Fitting a nanobody to a Rhodobacterales putative transcriptional regulator

How do you cover a small hydrophobic patch when charged side chains crowd around it? Burying carbon is generally favorable, but any polar group stripped of water along the way needs a new partner. That was the problem at this largely helical site on a putative transcriptional regulator from Rhodobacterales. All the structures and binding changes here came from a computational model, and none was measured.

Target sequence: MRTTFRQALIDRMARDGTRIADLASGAGVSRDTINKLLSREGASTSVENAMAIAAFYGETVEGFIGGPAGDRLAALVAQLDGTERALVEAQIRGILQHRGEVASSDPGSRTGQ

Starting nanobody: EVQLVESGGGLVQPGGSLRLSCAASGFISSIEVMGWFRQAPGQEREFVALIRWRSGSTDYEDSAKGRFTISRDNAKNTVYLQMNSLKPEDTGVYFCAAVRISDDDGDLERYWGQGTQVTVSS

Numbering is sequential along each chain and follows no antibody scheme. At the start, the binder's CDR3 lay against target I10, M13, A14 and L38. Binder E32, R52, R54 and D59 formed salt bridges with target R6, D11, E41 and R15, respectively. Every swap below was in the binder, and each step was compared with the current lead, meaning the best design up to that point.

1. R110->N probably dropped the affinity below that of the starting design. This CDR3 arginine had hydrogen-bonded to the backbone of target A14 and R15. Asparagine may have been too short to reach, though the variant could not be placed reliably enough to check.

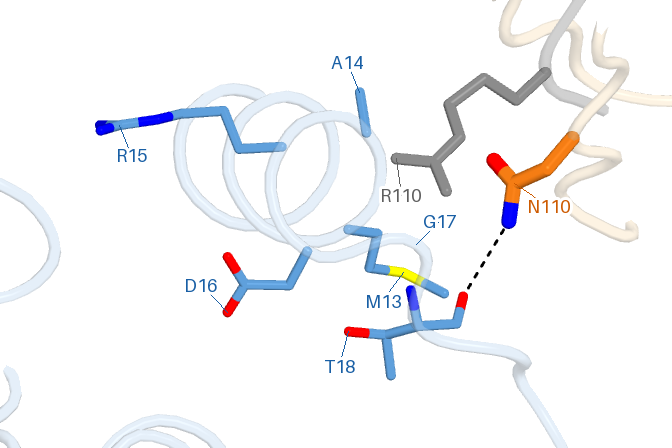
R110->N near target M13, A14 and R15, with the old side chain gray, the new one orange and target residues blue. These views use one predicted model apiece and draw its polar contacts as dashes; the description keeps to bonds found in a majority of the models.

2. I101->V was likely a wash. One carbon shorter, this CDR3 residue kept target L38 but lost I10. Binder L108 also picked up L38, while binder R110 moved its hydrogen bonding from target A14 and R15 to M13 and leaned on G17. Those adjustments may have offset the loss. Isoleucine stayed.

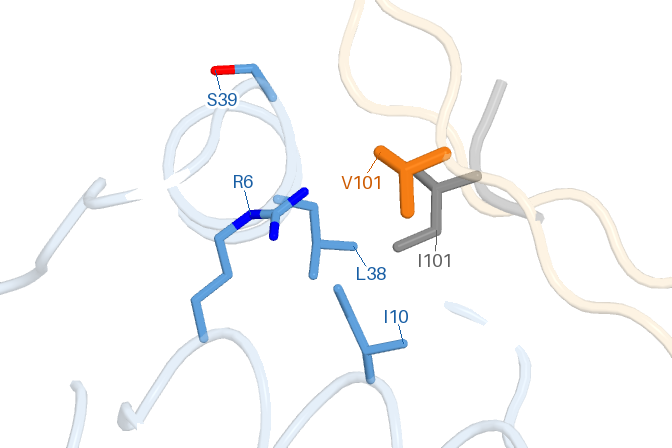
I101->V beside target I10 and L38.

3. Once R52->N was introduced, the nanobody was predicted to bind more tightly. The CDR2 arginine had rested on target Q7 and formed a salt bridge with D11. Asparagine sat against D11 and hydrogen-bonded to it, and binder V33 and L108 both gained contact with target A14. A compact side chain may have let the surfaces seat better, outweighing the lost charge pair. This became the current lead.

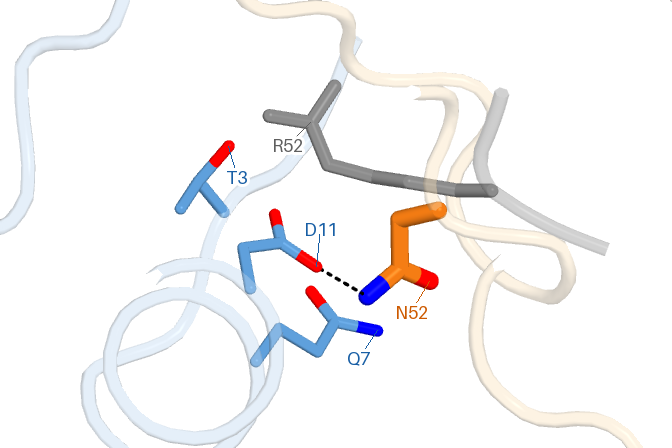
R52->N with target T3, Q7 and D11.

4. The binder was altered by L108->N, and its predicted grip loosened greatly. This CDR3 leucine had covered target M13 and A14, with its backbone hydrogen-bonded to target R19. No trustworthy complex emerged for the variant. A polar amide was presumably a poor substitute against those nonpolar side chains.

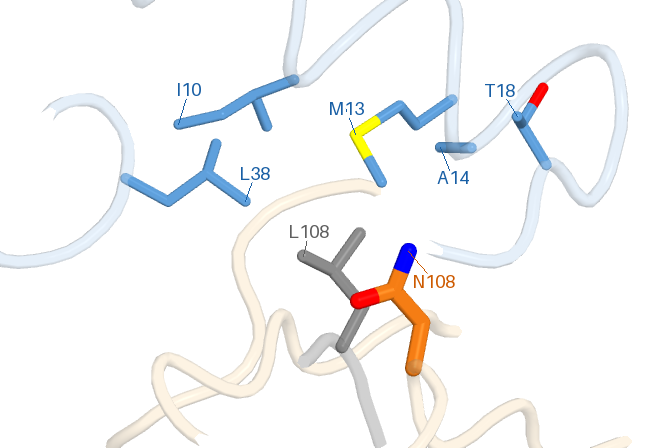
L108->N among target I10, M13, A14 and L38.

5. With V33->T/R54->K engineered in, the target was expected to find the binder much the same partner. In CDR1, threonine traded valine's contact with target A14 for a hydrogen bond to D11. In CDR2, lysine preserved the salt bridge to target E41 and also lay against that residue. The exchanges seemed to balance, and neither was kept.

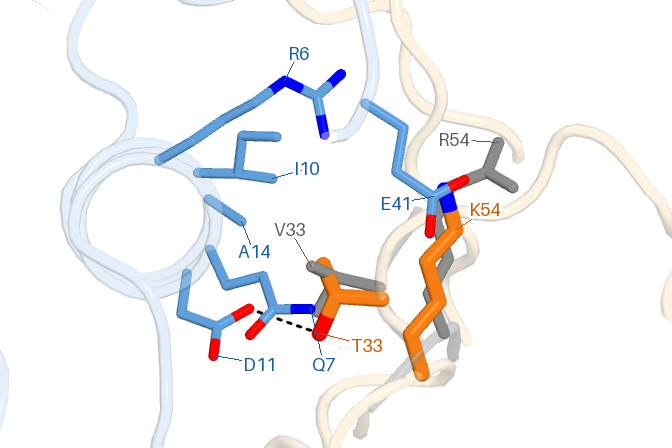
V33->T/R54->K with target D11, A14 and E41.

6. The E32->D variant's affinity probably sank below the current lead's. The CDR1 glutamate had paired with target R6 and rested on I10, whereas aspartate only grazed I10. Since the charge was unchanged, the shorter reach was the likely cause.

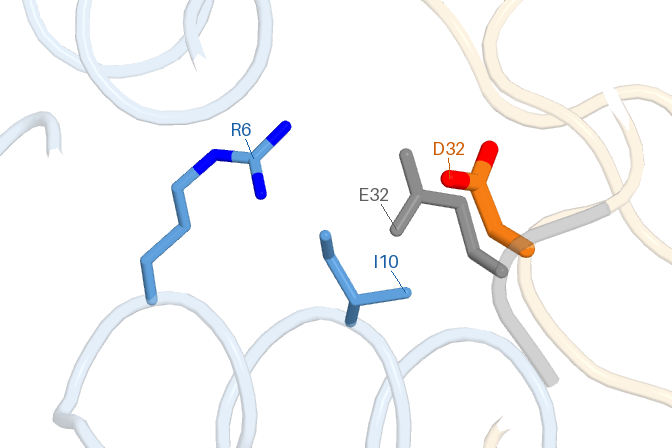
E32->D next to target R6 and I10.

7. S55->G likely made no real difference. The CDR2 serine had only brushed target Q7, and glycine was similarly peripheral to target M1 and Q7. There was apparently little to lose by removing this side chain, and serine remained.

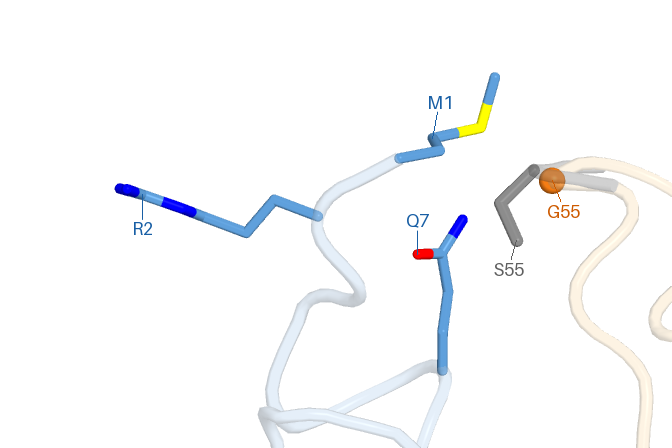
S55->G near target M1, R2 and Q7.

8. Once T58->V/R110->L went in, the nanobody became a far weaker binder in the model. T58, in CDR2, had scarcely met target P68, while R110 had hydrogen-bonded to the backbone of target A14. Leucine's side chain cannot make that bond, so it was the likelier culprit, but the swaps were not separated and the variant's placement was uncertain.

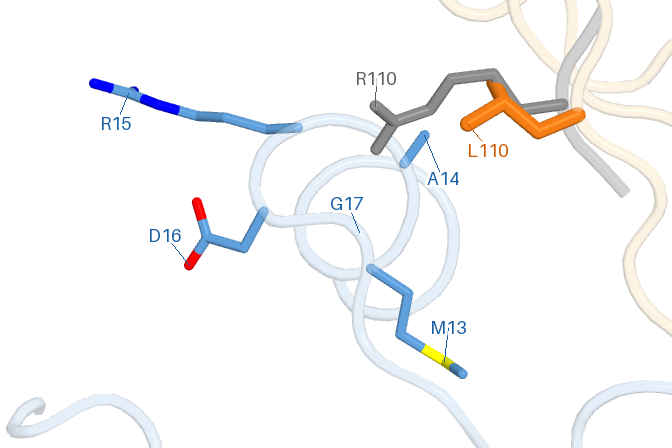
R110->L laid onto the earlier design's pose, near target M13, A14 and R15.

9. The binder received R110->D, which sharply loosened its computed hold. No dependable binding geometry was found. Arginine had donated a hydrogen bond to the backbone of target A14, and aspartate would plausibly have offered that carbonyl oxygen a negative charge and no donor.

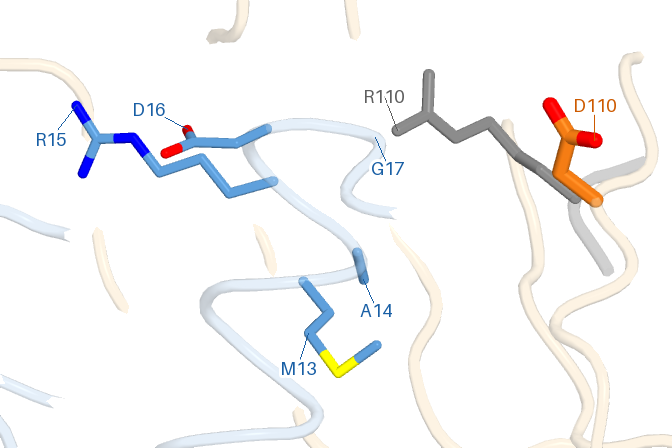
R110->D superimposed on the earlier design's pose, beside target M13 through G17.

10. Given E32->R/V33->T, the target was predicted to find the binder a much looser partner. The model could not settle on a complex. Arginine replaced the acid paired with target R6, inviting repulsion, and threonine replaced the valine on target A14. Because V33->T had been tolerated in a different pairing in step 5, suspicion fell mainly on the charge reversal.

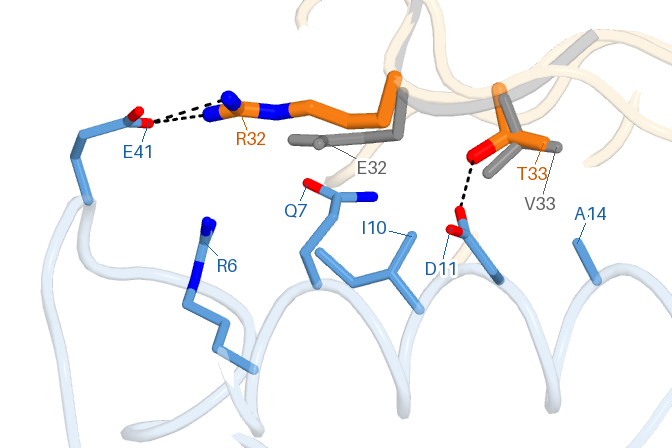
E32->R/V33->T with target R6, I10, D11 and A14.

11. The V33->Y variant's affinity probably fell far below the current lead's. Valine had fitted against target A14, and tyrosine yielded no reliable arrangement. The ring may simply have been too large for the space between the proteins.

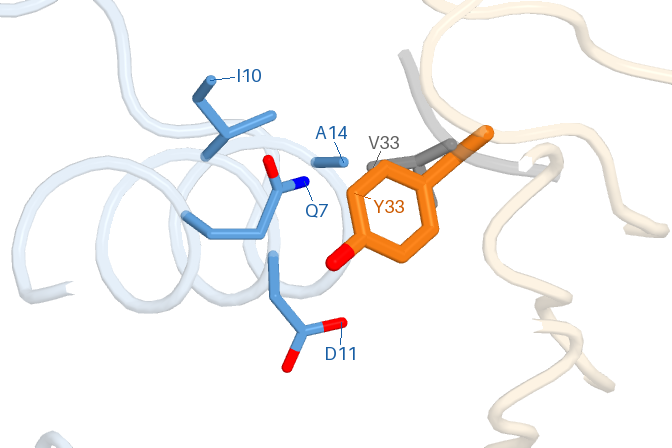
V33->Y facing target Q7, I10, D11 and A14.

12. G106->F was likely an improvement. The CDR3 glycine had only skimmed target I20, N35 and L38, whereas phenylalanine lay against N35 and S39. Even polar residues offer surface for a ring to cover, which may explain the gain. It came despite the loss of the salt bridge between binder E32 and target R6. F106 joined N52 in the current lead.

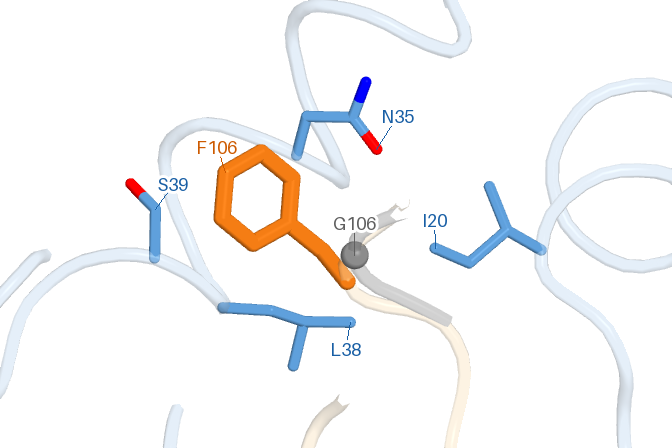
G106->F with target I20, N35, L38 and S39.

13. With R110->E introduced, predicted binding became much weaker. Glutamate could not replace arginine as a donor to the backbone of target A14, and the variant had no convincing bound position. Being longer than aspartate did not rescue it, which suggested that an acid was unsuitable here at either length.

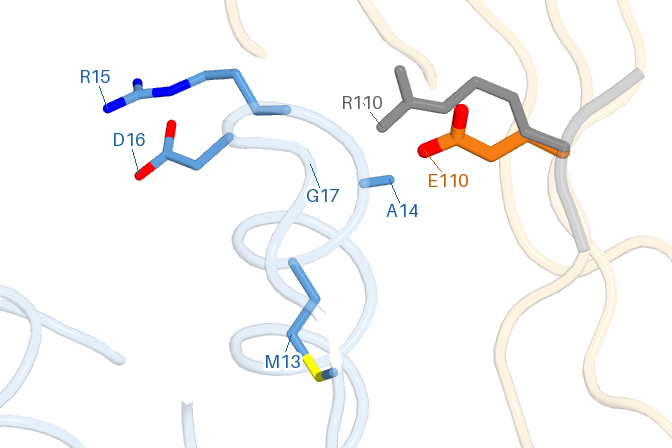
R110->E alongside target M13, A14 and R15.

14. The binder was changed by V33->K, and its modelled grip slackened. Lysine left target A14, gaining a salt bridge to D11, a hydrogen bond to Q7 and contact with I10. Meanwhile binder L50 came off target D11 and R15, binder E32 came off I10, and binder D59 ended up near the like-charged D11. The disruption to its neighbors apparently cost more than lysine earned.

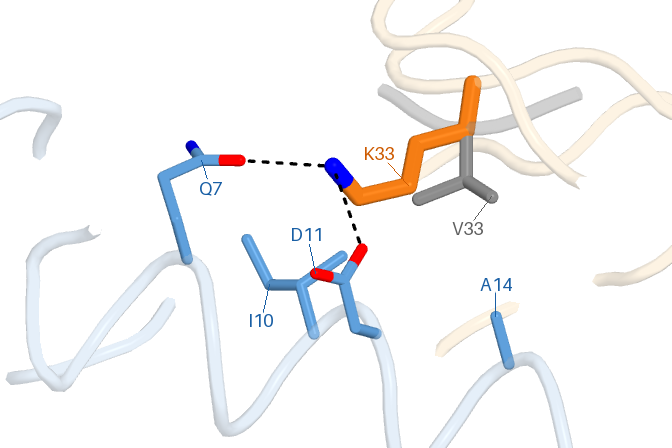
V33->K among target Q7, I10, D11 and A14.

15. With S55->N built in, the target was expected to find an essentially unchanged partner. Serine had hardly reached target T3 and Q7, while asparagine hydrogen-bonded to Q7. Binder R54 lost its salt bridge to target E41, however, perhaps cancelling the benefit. The current lead stood.

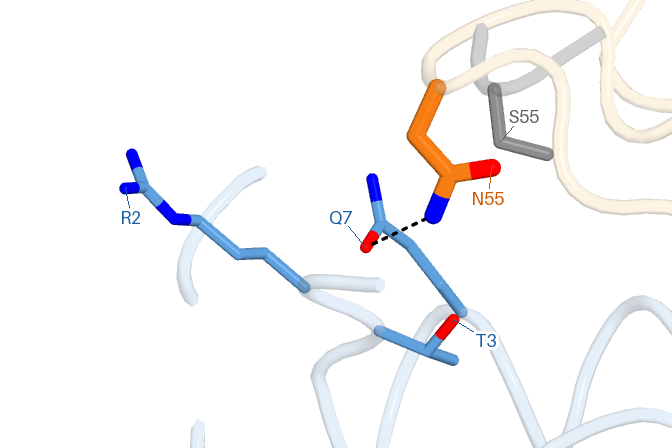
S55->N near target R2, T3 and Q7.

16. The S55->N/R110->Y variant's affinity probably rose above the current lead's. N55 hydrogen-bonded to target T3 and Q7, and binder R54 again lost target E41. Tyrosine kept arginine's bond to the backbone of target A14, added one to that of M13, and rested against A14. Since S55->N alone had been neutral, tyrosine seemed to make the difference, possibly with help from N55. Both swaps were carried forward.

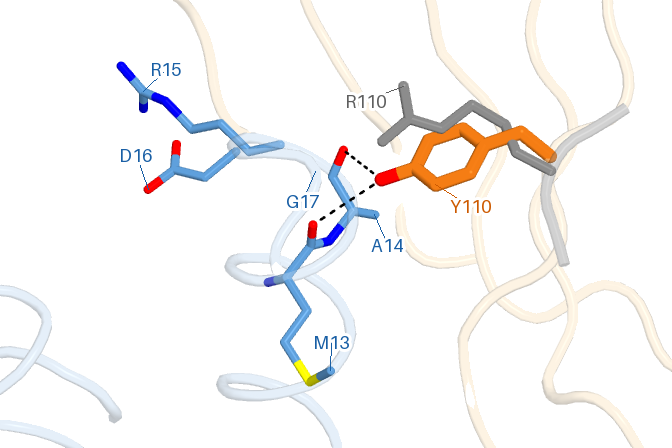
R110->Y beside target M13, A14 and R15.

17. F106->G/Y110->F was likely a setback. Glycine gave up the ring's contact with target N35 and S39. F110 stayed on target A14 but, lacking a hydroxyl, lost the backbone hydrogen bonds. Binder V33 also left A14, although binder E32 regained target R6. Step 12 suggested that the glycine was costly, so the hydroxyl's own worth remained unresolved.

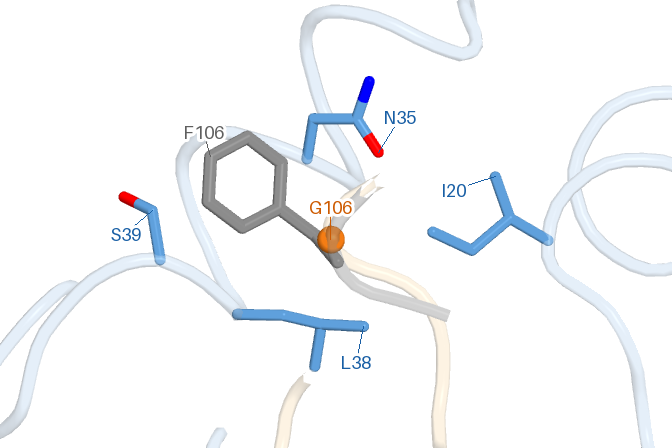
F106->G with target I20, N35, L38 and S39.

18. Once N55->D/F106->S was introduced, the nanobody was computed to be a far weaker binder. Aspartate, lacking the amide's donor, lost the hydrogen bonds to target T3 and Q7. Serine made only glancing contact with target I20 and N35, where phenylalanine had covered N35 and S39. Both losses plausibly contributed, in unknown shares.

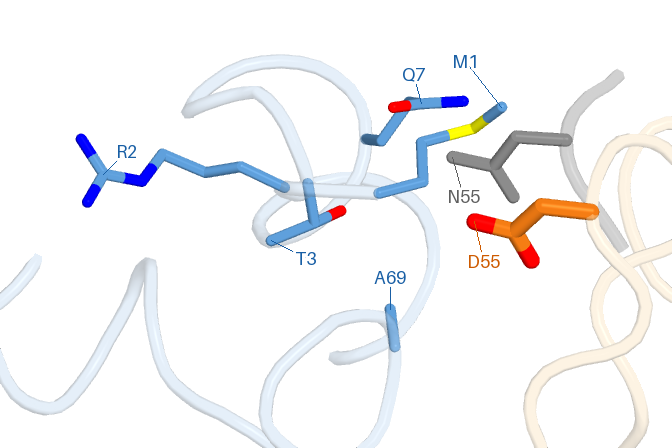
N55->D near target R2, T3 and Q7.

19. The binder was altered by N52->H, and its predicted grip stayed about as it was. Histidine kept asparagine's contact and hydrogen bond with target D11 and also leaned on Q7, to no evident benefit. Either side chain seemed able to serve D11, and asparagine was retained.

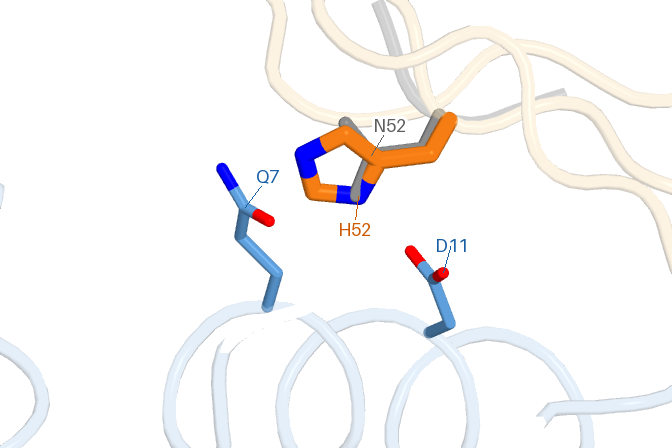
N52->H beside target Q7 and D11.

The best design overall came from step 16. It carried R52->N/S55->N/G106->F/R110->Y and was predicted to bind far better than the starting nanobody, with a confidently modelled interface.

Final sequence: EVQLVESGGGLVQPGGSLRLSCAASGFISSIEVMGWFRQAPGQEREFVALINWRNGSTDYEDSAKGRFTISRDNAKNTVYLQMNSLKPEDTGVYFCAAVRISDDDFDLEYYWGQGTQVTVSS

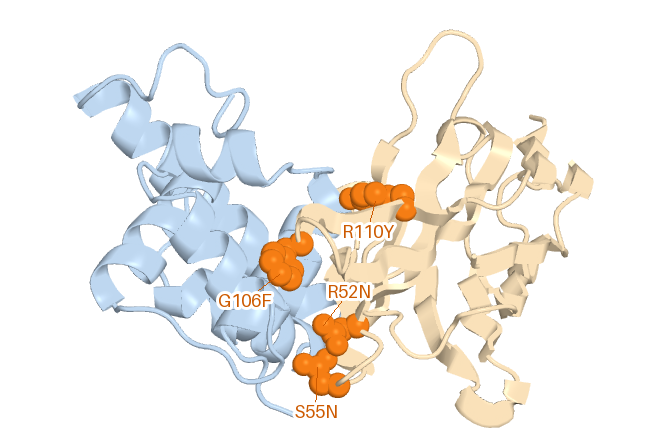
The whole final complex, with the target pale blue, the binder pale orange and the side chains that differ from the start as orange spheres.

So what does this target want? At the center, the predictions favored nonpolar cover for target I10, M13, A14 and L38, supplied by binder V33, V99, I101 and L108. Position 101 tolerated valine, and position 33 did best with a small residue. Elsewhere in CDR3, they favored phenylalanine at 106 against target N35 and S39, and a long hydrogen-bond donor at 110, preferably tyrosine, for the target backbone at M13 and A14.

Around that center, they favored a modestly sized hydrogen-bonding residue at binder 52, asparagine or histidine, facing target D11, and glutamate at 32, long enough to reach target I10. Asparagine at 55 suited target T3 and Q7, though it brought no predicted gain alone. In the final model, binder F47, L50 and D59 met target R15, and binder D107 paired with target R19 and R31, but those positions were never varied.

The predictions argued against an acid or a short amide at binder 110, a polar amide at 108, a bulky or long residue at 33, a shorter or positive residue at 32, and removing the ring at 106. They also favored overall fit above extra salt bridges, so avoid adding a charge pair that pushes neighboring side chains off the target.